# A minibinder against a bacterial 3-hydroxybutyryl-CoA dehydratase

The target was a bacterial 3-hydroxybutyryl-CoA dehydratase, or possibly one domain of it. Its binding site centered on an exposed β-strand edge, flanked by neighboring strands and a helix.

Target sequence: MTNITNITFSELKVGDCSHLSHQVTESDIRLFAASSGDNNPVHLDAEYASHTRFGHTIAHGMYSGVLISRVLGTQFPGPGTIYLSQSLNFCAPVLPNDTLTILLEVVALSDHKPVATLSCQITNQDEVVVCKGESVVLVPTEKQTVAMPPLPAFTEVDH

Starting design, a 92-residue minibinder: IDVAITWRRAEDEDGNPYIRVRVRIVRDGDDDDDDGALSEDEVRELREQARRAMRQLMRRMREGGVDDDEIERAMNSASRQIREEIRELFRQ

The predicted pose of the binder on its target:
């Protein structure tokens, strides 16, 4: 059981940052498609994708946004963070089995509310930038240590 | 397996600034883990991820104007935490 301690607004400073390294598996892509309903064949159908400009399947662009959300909610600032807004620019495709590094950095703190603005950058294993963006979040004001629930397990069903 | 690193500016007991680093290595599937252990390929990938994360950490601290002594202390802390996290995964 993993316990995560959040970071409060009073502790957070401009320039603080967080990294997450995550490999995007083919299973991740299928699970995201299943849960979201986004079954665009460029993500799921190798034959179809082979005829696109990409030449192979690619991950959903919004999967990059999901990874940013994961960092904010589970790591930095962590539990108690409330998403206010997100911008995303998709700079390069994410391929199955790419290892992504998600970097968030605090670039501004509000004088009036516990609101932080974070720059977001995602690179692959070749240091190619695949996504850039900006998150605006309501930062927790109370220090908490929470027991993180285990991720649910799923099995893909054959016909 | 995912590598997470967070760093923040903090103060020690004497009020001196330092960089506080938190490292976590996240592994899924502990109840239904068929192999129970990491393969050699998974260990190699984990070590590569950790080296990349450390390099990015150092670069960001330099870009943020952190002085060399603070960077050295932060990198030593991160390296120690990575070794401890890897050891826990192997149960040596």
């Amino acid at each position: 059981m993993t316990n995560i301690t959040n970071i409060t607004f009073s502790e957070l400073k401009v320039g603080d940052c967080s990294h997450l390294s995550h490999q995007v598996t083919e299973s991740d892509i299928r699970l995201f498609a299943a849960s979201s309903g986004d079954n665009n064949p460029v993500h799921l159908d190798a034959e179809y994708a082979s005829h696109t400009r990409f030449g192979h399947t690619i991950a959903h662009g919004m999967y990059s946004g999901v990874l940013i959300s994961r960092v904010l909610g589970t790591q930095f600032p962590g539990p108690g963070t409330i998403y206010l807004s997100q911008s995303l620019n998709f700079c390069a495709p994410v391929l199955p089995n790419d290892t992504l590094t998600i970097l968030l950095e605090v670039v501004a703190l509000s004088d009036h509310k516990p609101v932080a603005t974070l720059s977001c950058q995602i690179t692959n294993q070749d240091e190619v930038v695949v996504c850039k963006g900006e998150s605006v979040v309501l930062v927790p004001t109370e220090k908490q240590t929470v027991a993180m629930p285990p991720l649910p397990a799923f099995t893909e069903v054959d016909h | 397996i995912d590598v997470a690193i967070t760093w923040r500016r903090a103060e020690d007991e004497d009020g001196n600034p330092y960089i506080r680093v938190r490292v976590r290595i996240v592994r899924d599937g502990d109840d239904d883990d068929d192999d129970g252990a990491l393969s050699e390929d998974e260990v190699r990938e984990l070590r590569e991820q950790a080296r990349r994360a450390m390099r990015q950490l150092m670069r960001r601290m330099r870009e943020g104007g952190v002085d060399d002594d603070e960077i050295e202390r932060a990198m030593n802390s991160a390296s120690r935490q990575i070794r401890e996290e890897i050891r826990e995964l192997f149960r040596q």

Nothing was measured in a lab: every structure and every effect described here was a computed prediction.

The binder's first strand initially lay along target D16 to H22, with V3, I5 and W7 forming backbone hydrogen bonds to target S21, H19 and C17. Its second strand reached target I4, and its helix rested on target T101 and L103. Each candidate was made from and compared with the parent, the best design up to that point. All changes were to the binder.

## The first strand and its flanks

The first candidate combined V3W, R9Y and R60L. V3 had paired with target S21, the backbone of R9 had bonded to target D16, and R60 had rested on target L103. Predicted binding was weaker, and the candidate could not be placed reliably on the target. Large aromatic groups at both ends of the paired strand may have disturbed its fit, but the three effects could not be separated.

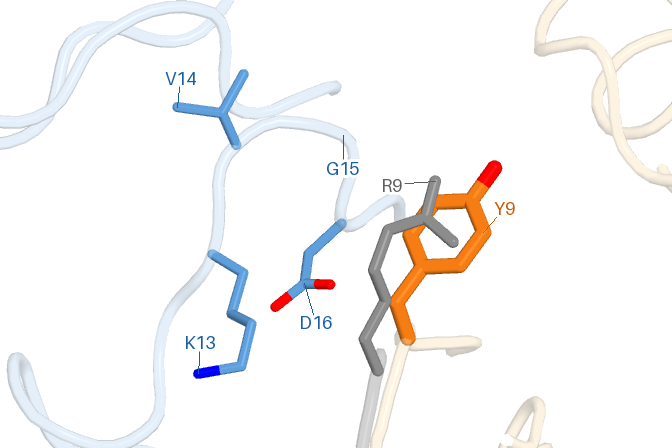
R9Y near target K13, V14, G15 and D16, with the old side chain in gray, the new one in orange and target residues in blue. Dashes in these pictures mark polar contacts in a single prediction; the description keeps to bonds found in a majority of the models.

Next came R24Q on the second strand, with G29P and D30R in the following loop. R24 had lain against target I4, while neither loop residue had a lasting contact. Predicted affinity rose, and this candidate became the parent. Q24 only grazed target I4 and Q75, but P29 settled on target L151 and R30 formed a salt bridge with target D28. Binder R22 also gained a hydrogen bond to the backbone of target Q75. Proline restricts a loop's motion, and arginine complements an acidic neighbor, so the loop plausibly became an extra anchor, though no change was tested alone.

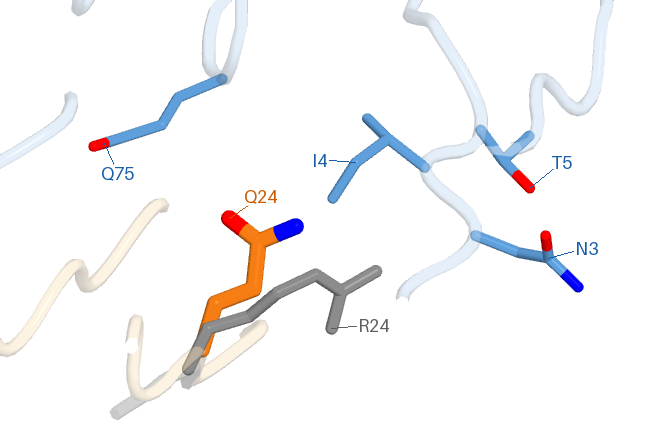
R24Q beside target N3, I4, T5 and Q75.

Q24N and R60D followed. Q24 had made only light contact, whereas R60 had packed on target L103 and formed a salt bridge with target E105. The modelled interaction was about as strong as before, so the parent stayed. N24 brushed target T2 and I4, and D60 kept the L103 contact without the salt bridge. Binder Q49, R52 and Q56 picked up contacts with target S21, T99 and H19, respectively. Either the salt bridge mattered little or these additions offset its loss.

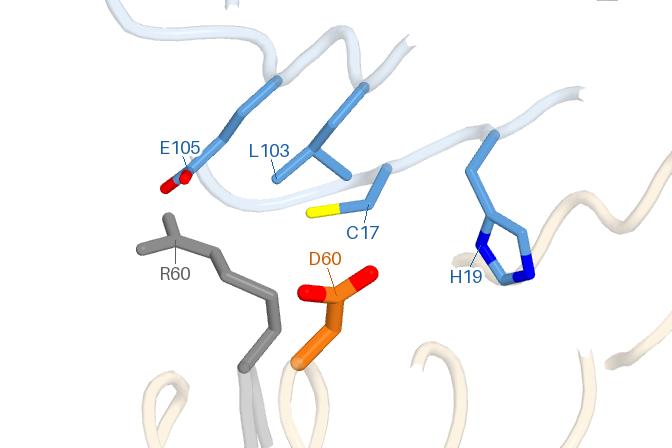
R60D with target C17, H19, L103 and E105.

## Along the paired strands

D2V and R22S replaced two charged residues. D2 had packed against target S21, H22 and R70, with a hydrogen bond to H22 and a salt bridge to R70. R22 had bonded to the backbone of target T5 and Q75. Predicted affinity fell sharply, leaving no dependable model of the complex. Valine cannot supply aspartate's polar bonds and serine lacks arginine's reach, so either loss could have been responsible.

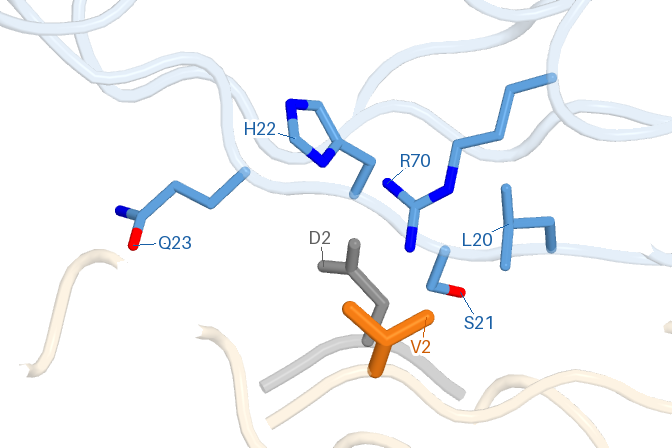
D2V near target L20, S21, H22, Q23 and R70.

W7H was tried alone. W7 had paired with the backbone of target C17 and packed against that residue. The candidate came out far ahead in the prediction and became the parent. H7 kept both interactions, while binder A4 gained packing on target L20, and binder Q24 packed on target I4 and bonded to the backbone of target T74. Since the gains lay elsewhere, the smaller ring may have let the whole sheet seat more closely.

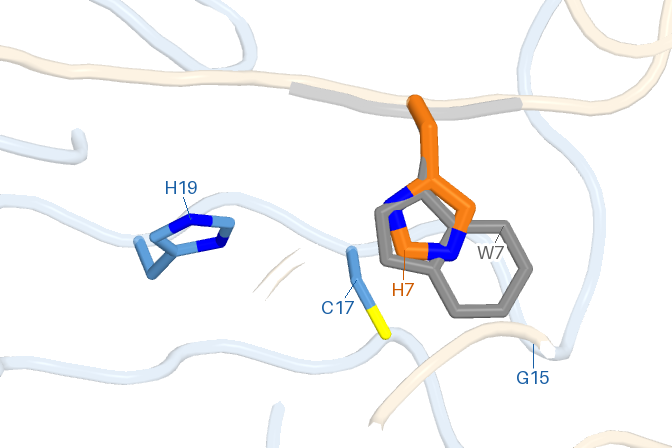
W7H beside target G15, C17 and H19.

I5P changed the middle of the strand, where I5 had both paired with and packed on target H19. The modelled interaction got much weaker, and the binder's position became uncertain. Proline has no backbone NH to donate and fits poorly within a β-strand, so it probably interrupted the central pairing.

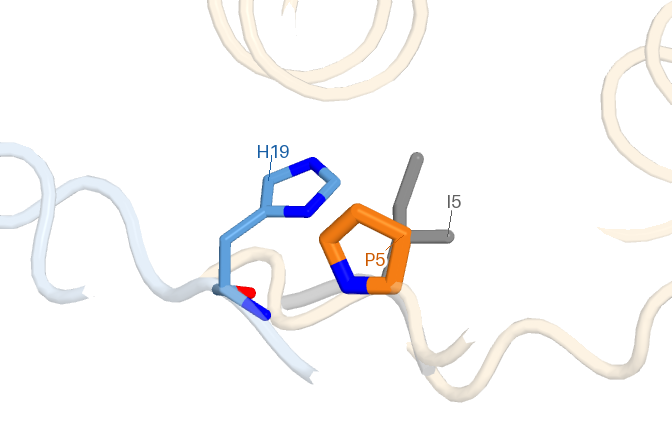
I5P near target H19, with the variant laid onto the parent's pose.

Another candidate carried D2E, R22K and R60M. D2 had engaged target H22 and R70, R22 had only skimmed target T5 in this parent, and R60 had lain on target L103. Predicted binding was much weaker. K22 and M60 kept their predecessors' contacts, and E2 retained the hydrogen bond and salt bridge, although it no longer packed on R70. However, binder V3 lost its pairing with target S21, and binder R8 lost a salt bridge to target E11 and moved away from target K143. Glutamate's extra methylene may have displaced the strand's end, though the other changes could also have contributed.

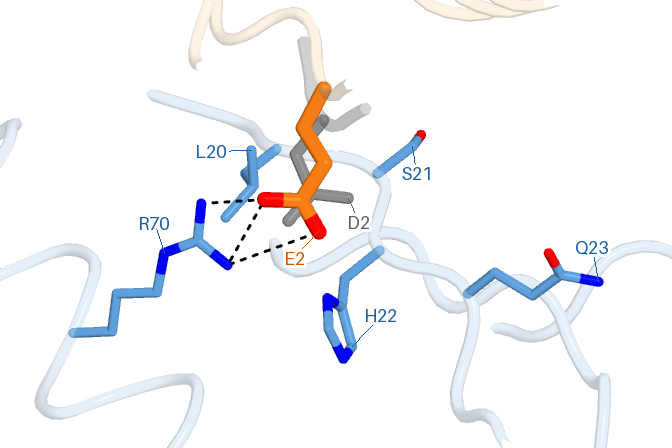
D2E with target L20, S21, H22, Q23 and R70.

D2T, V3A and R52G were then made together. D2 had held target H22 and R70, V3 had paired with target S21, and R52 had rested on target T99. This candidate finished far behind in the prediction, with no trustworthy placement. Each change had a possible cost: threonine lacks the charge for R70, alanine favors strands less than valine, and glycine can loosen a helix.

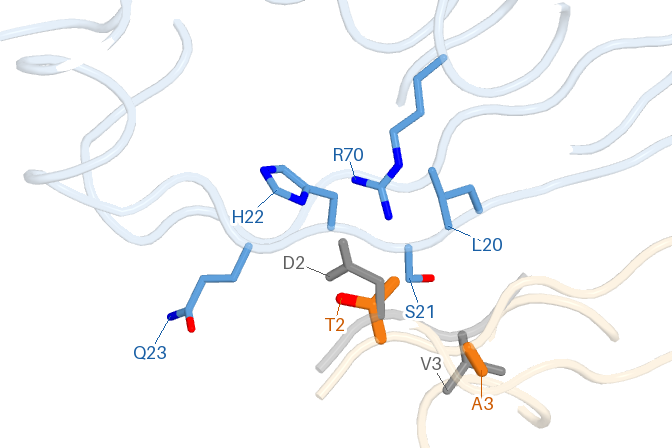
D2T and V3A near target L20, S21, H22, Q23 and R70.

The next set was T6N, E11V and A53I. T6 had hydrogen-bonded to target S18 and packed on S18 and F76. Binder E11 had no persistent partner, and the backbone of A53 had bonded to target H19. Predicted affinity fell steeply. N6 kept the S18 bond and F76 contact and reached the backbone of target Q75, while I53 packed on target H19 and S21. V11 remained unengaged. Meanwhile, binder A4 and I5 lost their packing on target L20 and H19, and binder Q24 lost its bond to target T74. A bulkier residue at 53 may have crowded the strand, or asparagine may have supported it less well than β-branched threonine.

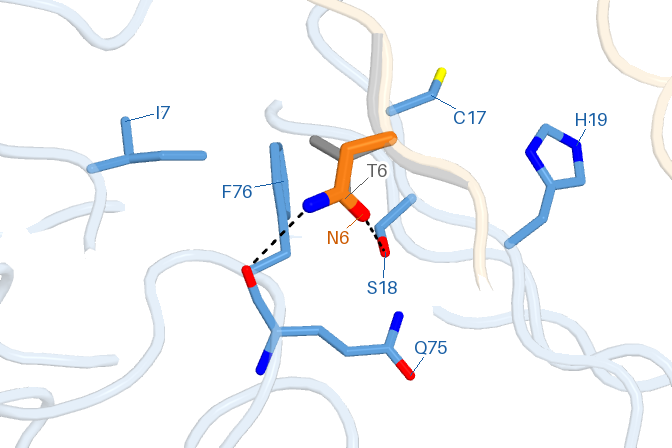
T6N among target I7, C17, S18, H19, Q75 and F76.

## The helix and sheet around target H19

V26T and R60Y altered the second strand and the helix. V26 had made marginal contact with target R70 and L151, and R60 had packed on target L103. The modelled interaction got stronger, and both changes passed into the new parent. T26 stayed at the margin, but Y60 covered target H19 as well as L103. Binder L57 also came to rest on H19, and the backbone of binder I5 gained an additional hydrogen bond to it. Tyrosine's broad ring seemed the likelier contributor, by helping enclose the histidine, although it was not tested alone.

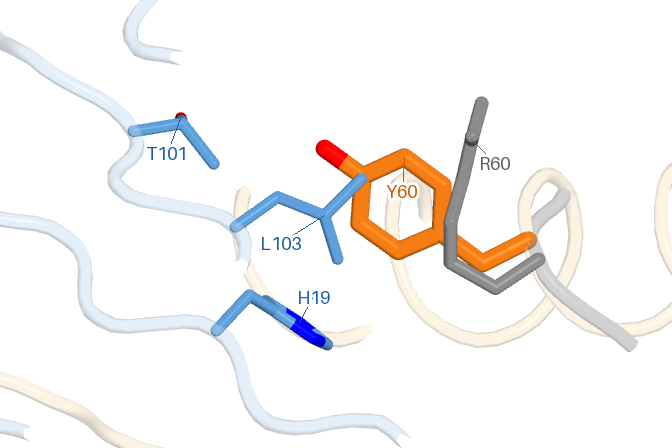
R60Y beside target H19, T101 and L103.

T6N was then combined with the reversal Y60R. T6 had contacted target S18 and F76, and Y60 had spanned target H19 and L103. Predicted binding was weaker. N6 packed on both of its partners but made no hydrogen bond to S18, and R60 reached only L103. Binder R8 gained contact with target E11, but I5 lost its additional bond to target H19, and R22 lost its bonds to target T5 and Q75. This fitted a useful role for tyrosine, though asparagine could have explained some or all of the decline.

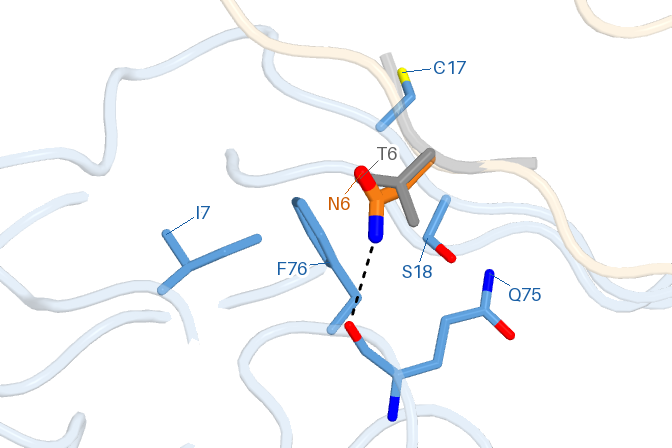
T6N with target I7, C17, S18, Q75 and F76.

A4R, R8K and P29A came next. A4 had nestled against target L20 and Q75. R8 had packed on target I7 and D16, near the similarly charged target K143, and P29 had lain on target L151 and A153. The candidate came out far behind in the prediction, and no convincing complex emerged. Arginine may have been too large for alanine's space, with target R70 also nearby, although the other two changes were not ruled out.

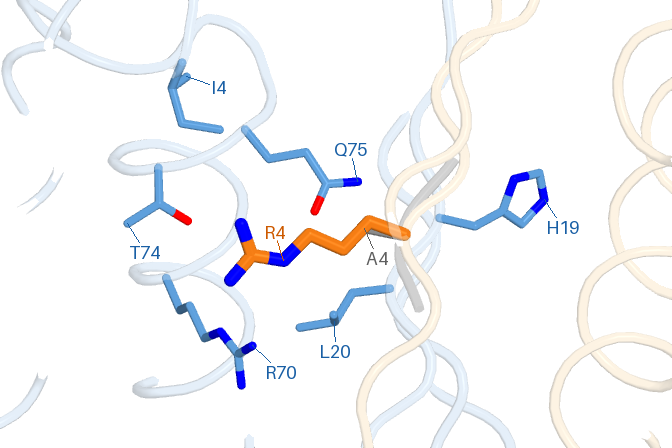
A4R among target I4, H19, L20, R70, T74 and Q75.

L57M was a single change to a helix residue that had packed on target H19. Predicted affinity dropped substantially. M57 scarcely reached the histidine, binder I5 lost its packing and additional bond there, and binder A53 lost its bond to H19 too. Binder Y60 gained contacts with target C17 and E105, which evidently did not compensate. Leucine's branched shape probably organized the packing around H19 better than flexible methionine could.

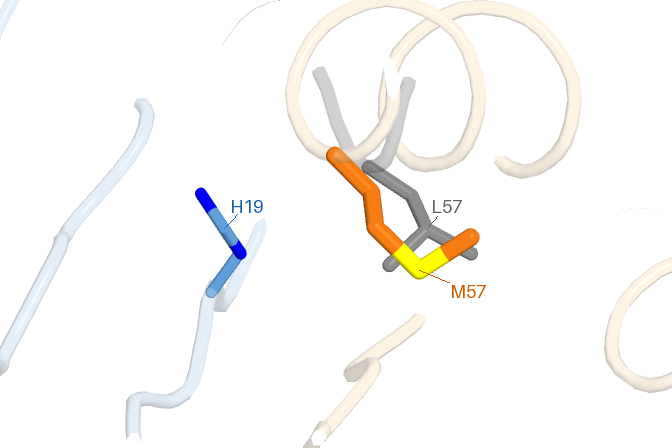
L57M beside target H19.

## The strand near target S18, and the loops

V3D and T6K put charges into the first strand, where V3 had paired with target S21 and T6 had met target S18 and F76. Predicted binding became far weaker, and the binder had no well-defined position. Both changes removed β-branched residues that favor strands, and lysine may also have been hard to accommodate beside F76.

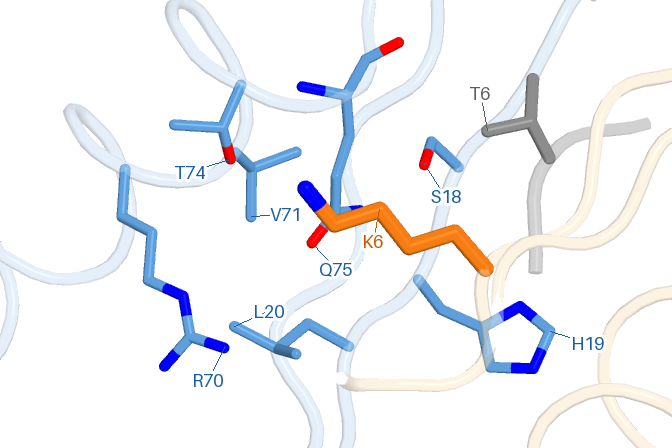
T6K near target S18, H19, L20, R70, T74 and Q75, with the variant laid onto the parent's pose.

T6N was also paired with R8I. T6 had bonded to target S18 and packed on F76, while R8 had lain on target I7 and D16, close to K143. The modelled interaction weakened greatly. N6 bonded to target S18 and Q75, I8 added packing on target F76 and removed the like-charge pairing, and binder D2 reached target L20. Yet binder I5, R22 and Q24 lost hydrogen bonds to target H19, Q75 and T74, respectively. Local gains apparently came at the expense of the wider fit. All three candidates with N6 had fallen behind, which cast suspicion on it without isolating it.

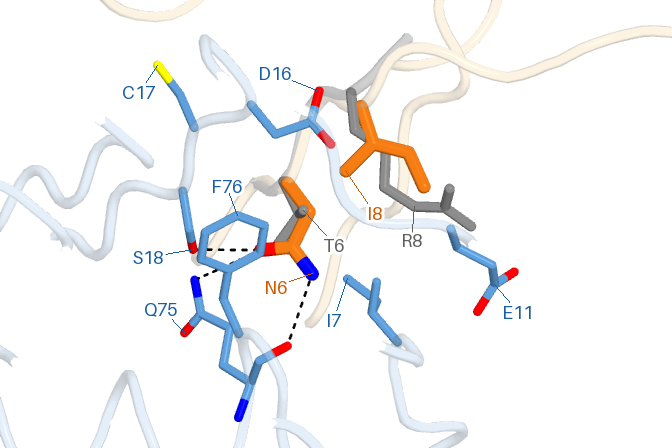
T6N and R8I with target I7, E11, D16, C17, S18, Q75 and F76.

A37G and M54L changed a loop residue and a helix residue, neither of which had a regular target contact. Predicted affinity was essentially unchanged, and the parent was kept. The replacements also stayed clear of the target, which probably explained the tolerance.

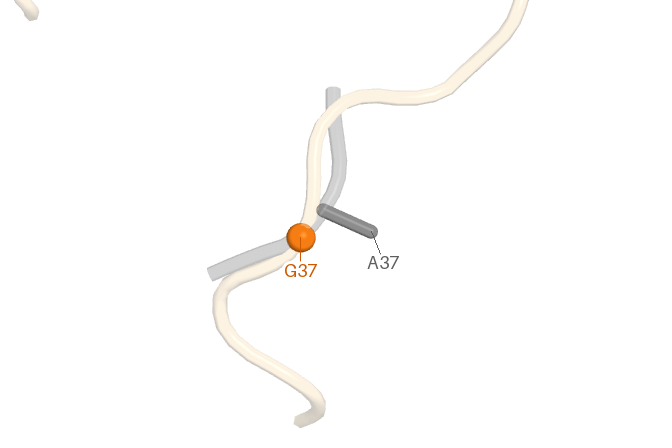
A37G, with no target residue close enough to be drawn.

D2M, T6V and P29Q touched three separate patches. D2 had engaged target H22 and R70, T6 target S18 and F76, and P29 target L151 and A153. Predicted binding was much weaker, with no reliable arrangement of the two chains. Methionine cannot form the salt bridge, valine lacks threonine's hydroxyl, and glutamine relaxes proline's constraint on the loop, so several losses may have added up.

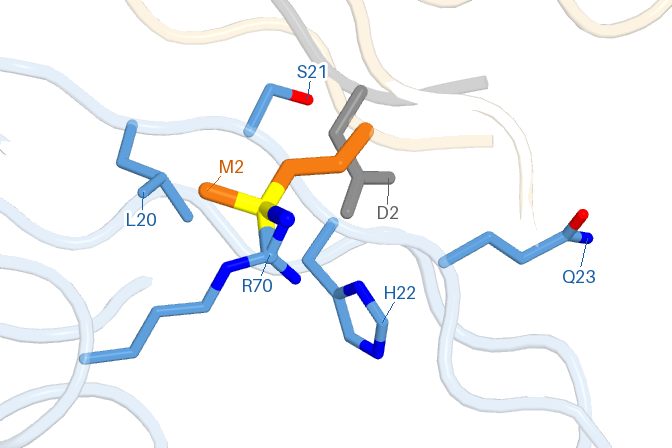
D2M near target L20, S21, H22, Q23 and R70.

## The whole interface

The best design was the parent carrying W7H, R24Q, V26T, G29P, D30R and R60Y. It came out far ahead of the start in the prediction, with a confidently modelled interface.

Final sequence: IDVAITHRRAEDEDGNPYIRVRVQITRDPRDDDDDGALSEDEVRELREQARRAMRQLMRYMREGGVDDDEIERAMNSASRQIREEIRELFRQ

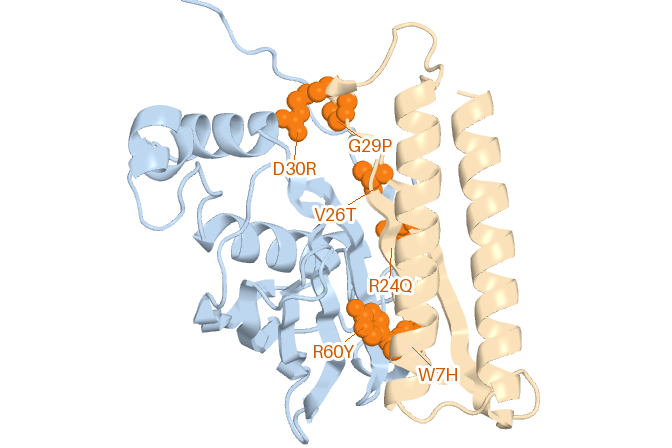
The final complex, with the target in pale blue, the binder in pale orange and side chains that differ from the start as orange spheres.

The predictions favored an unbroken strand pairing binder V3, I5 and H7 with target S21, H19 and C17. Around target H19, they favored branched leucine at binder position 57 and an aromatic ring at 60 that also covered target L103. Single changes gave the clearest evidence: histidine over tryptophan at 7, no proline at 5, and leucine over methionine at 57.

The remaining preferences, including tyrosine at 60, rested on combined changes and were less certain. The predictions favored a short acidic residue at binder position 2 for target H22 and R70, a small one at 4 against target L20, and threonine at 6 for target S18 and F76. On the flank, they favored R22 and Q24 bonding to the target backbone around T74 and Q75, P29 on target L151 and A153, and R30 opposite target D28. They went against candidates that added bulk at 4 or 53, put new charges into the paired strand, or gained local contacts while loosening the hold on target H19.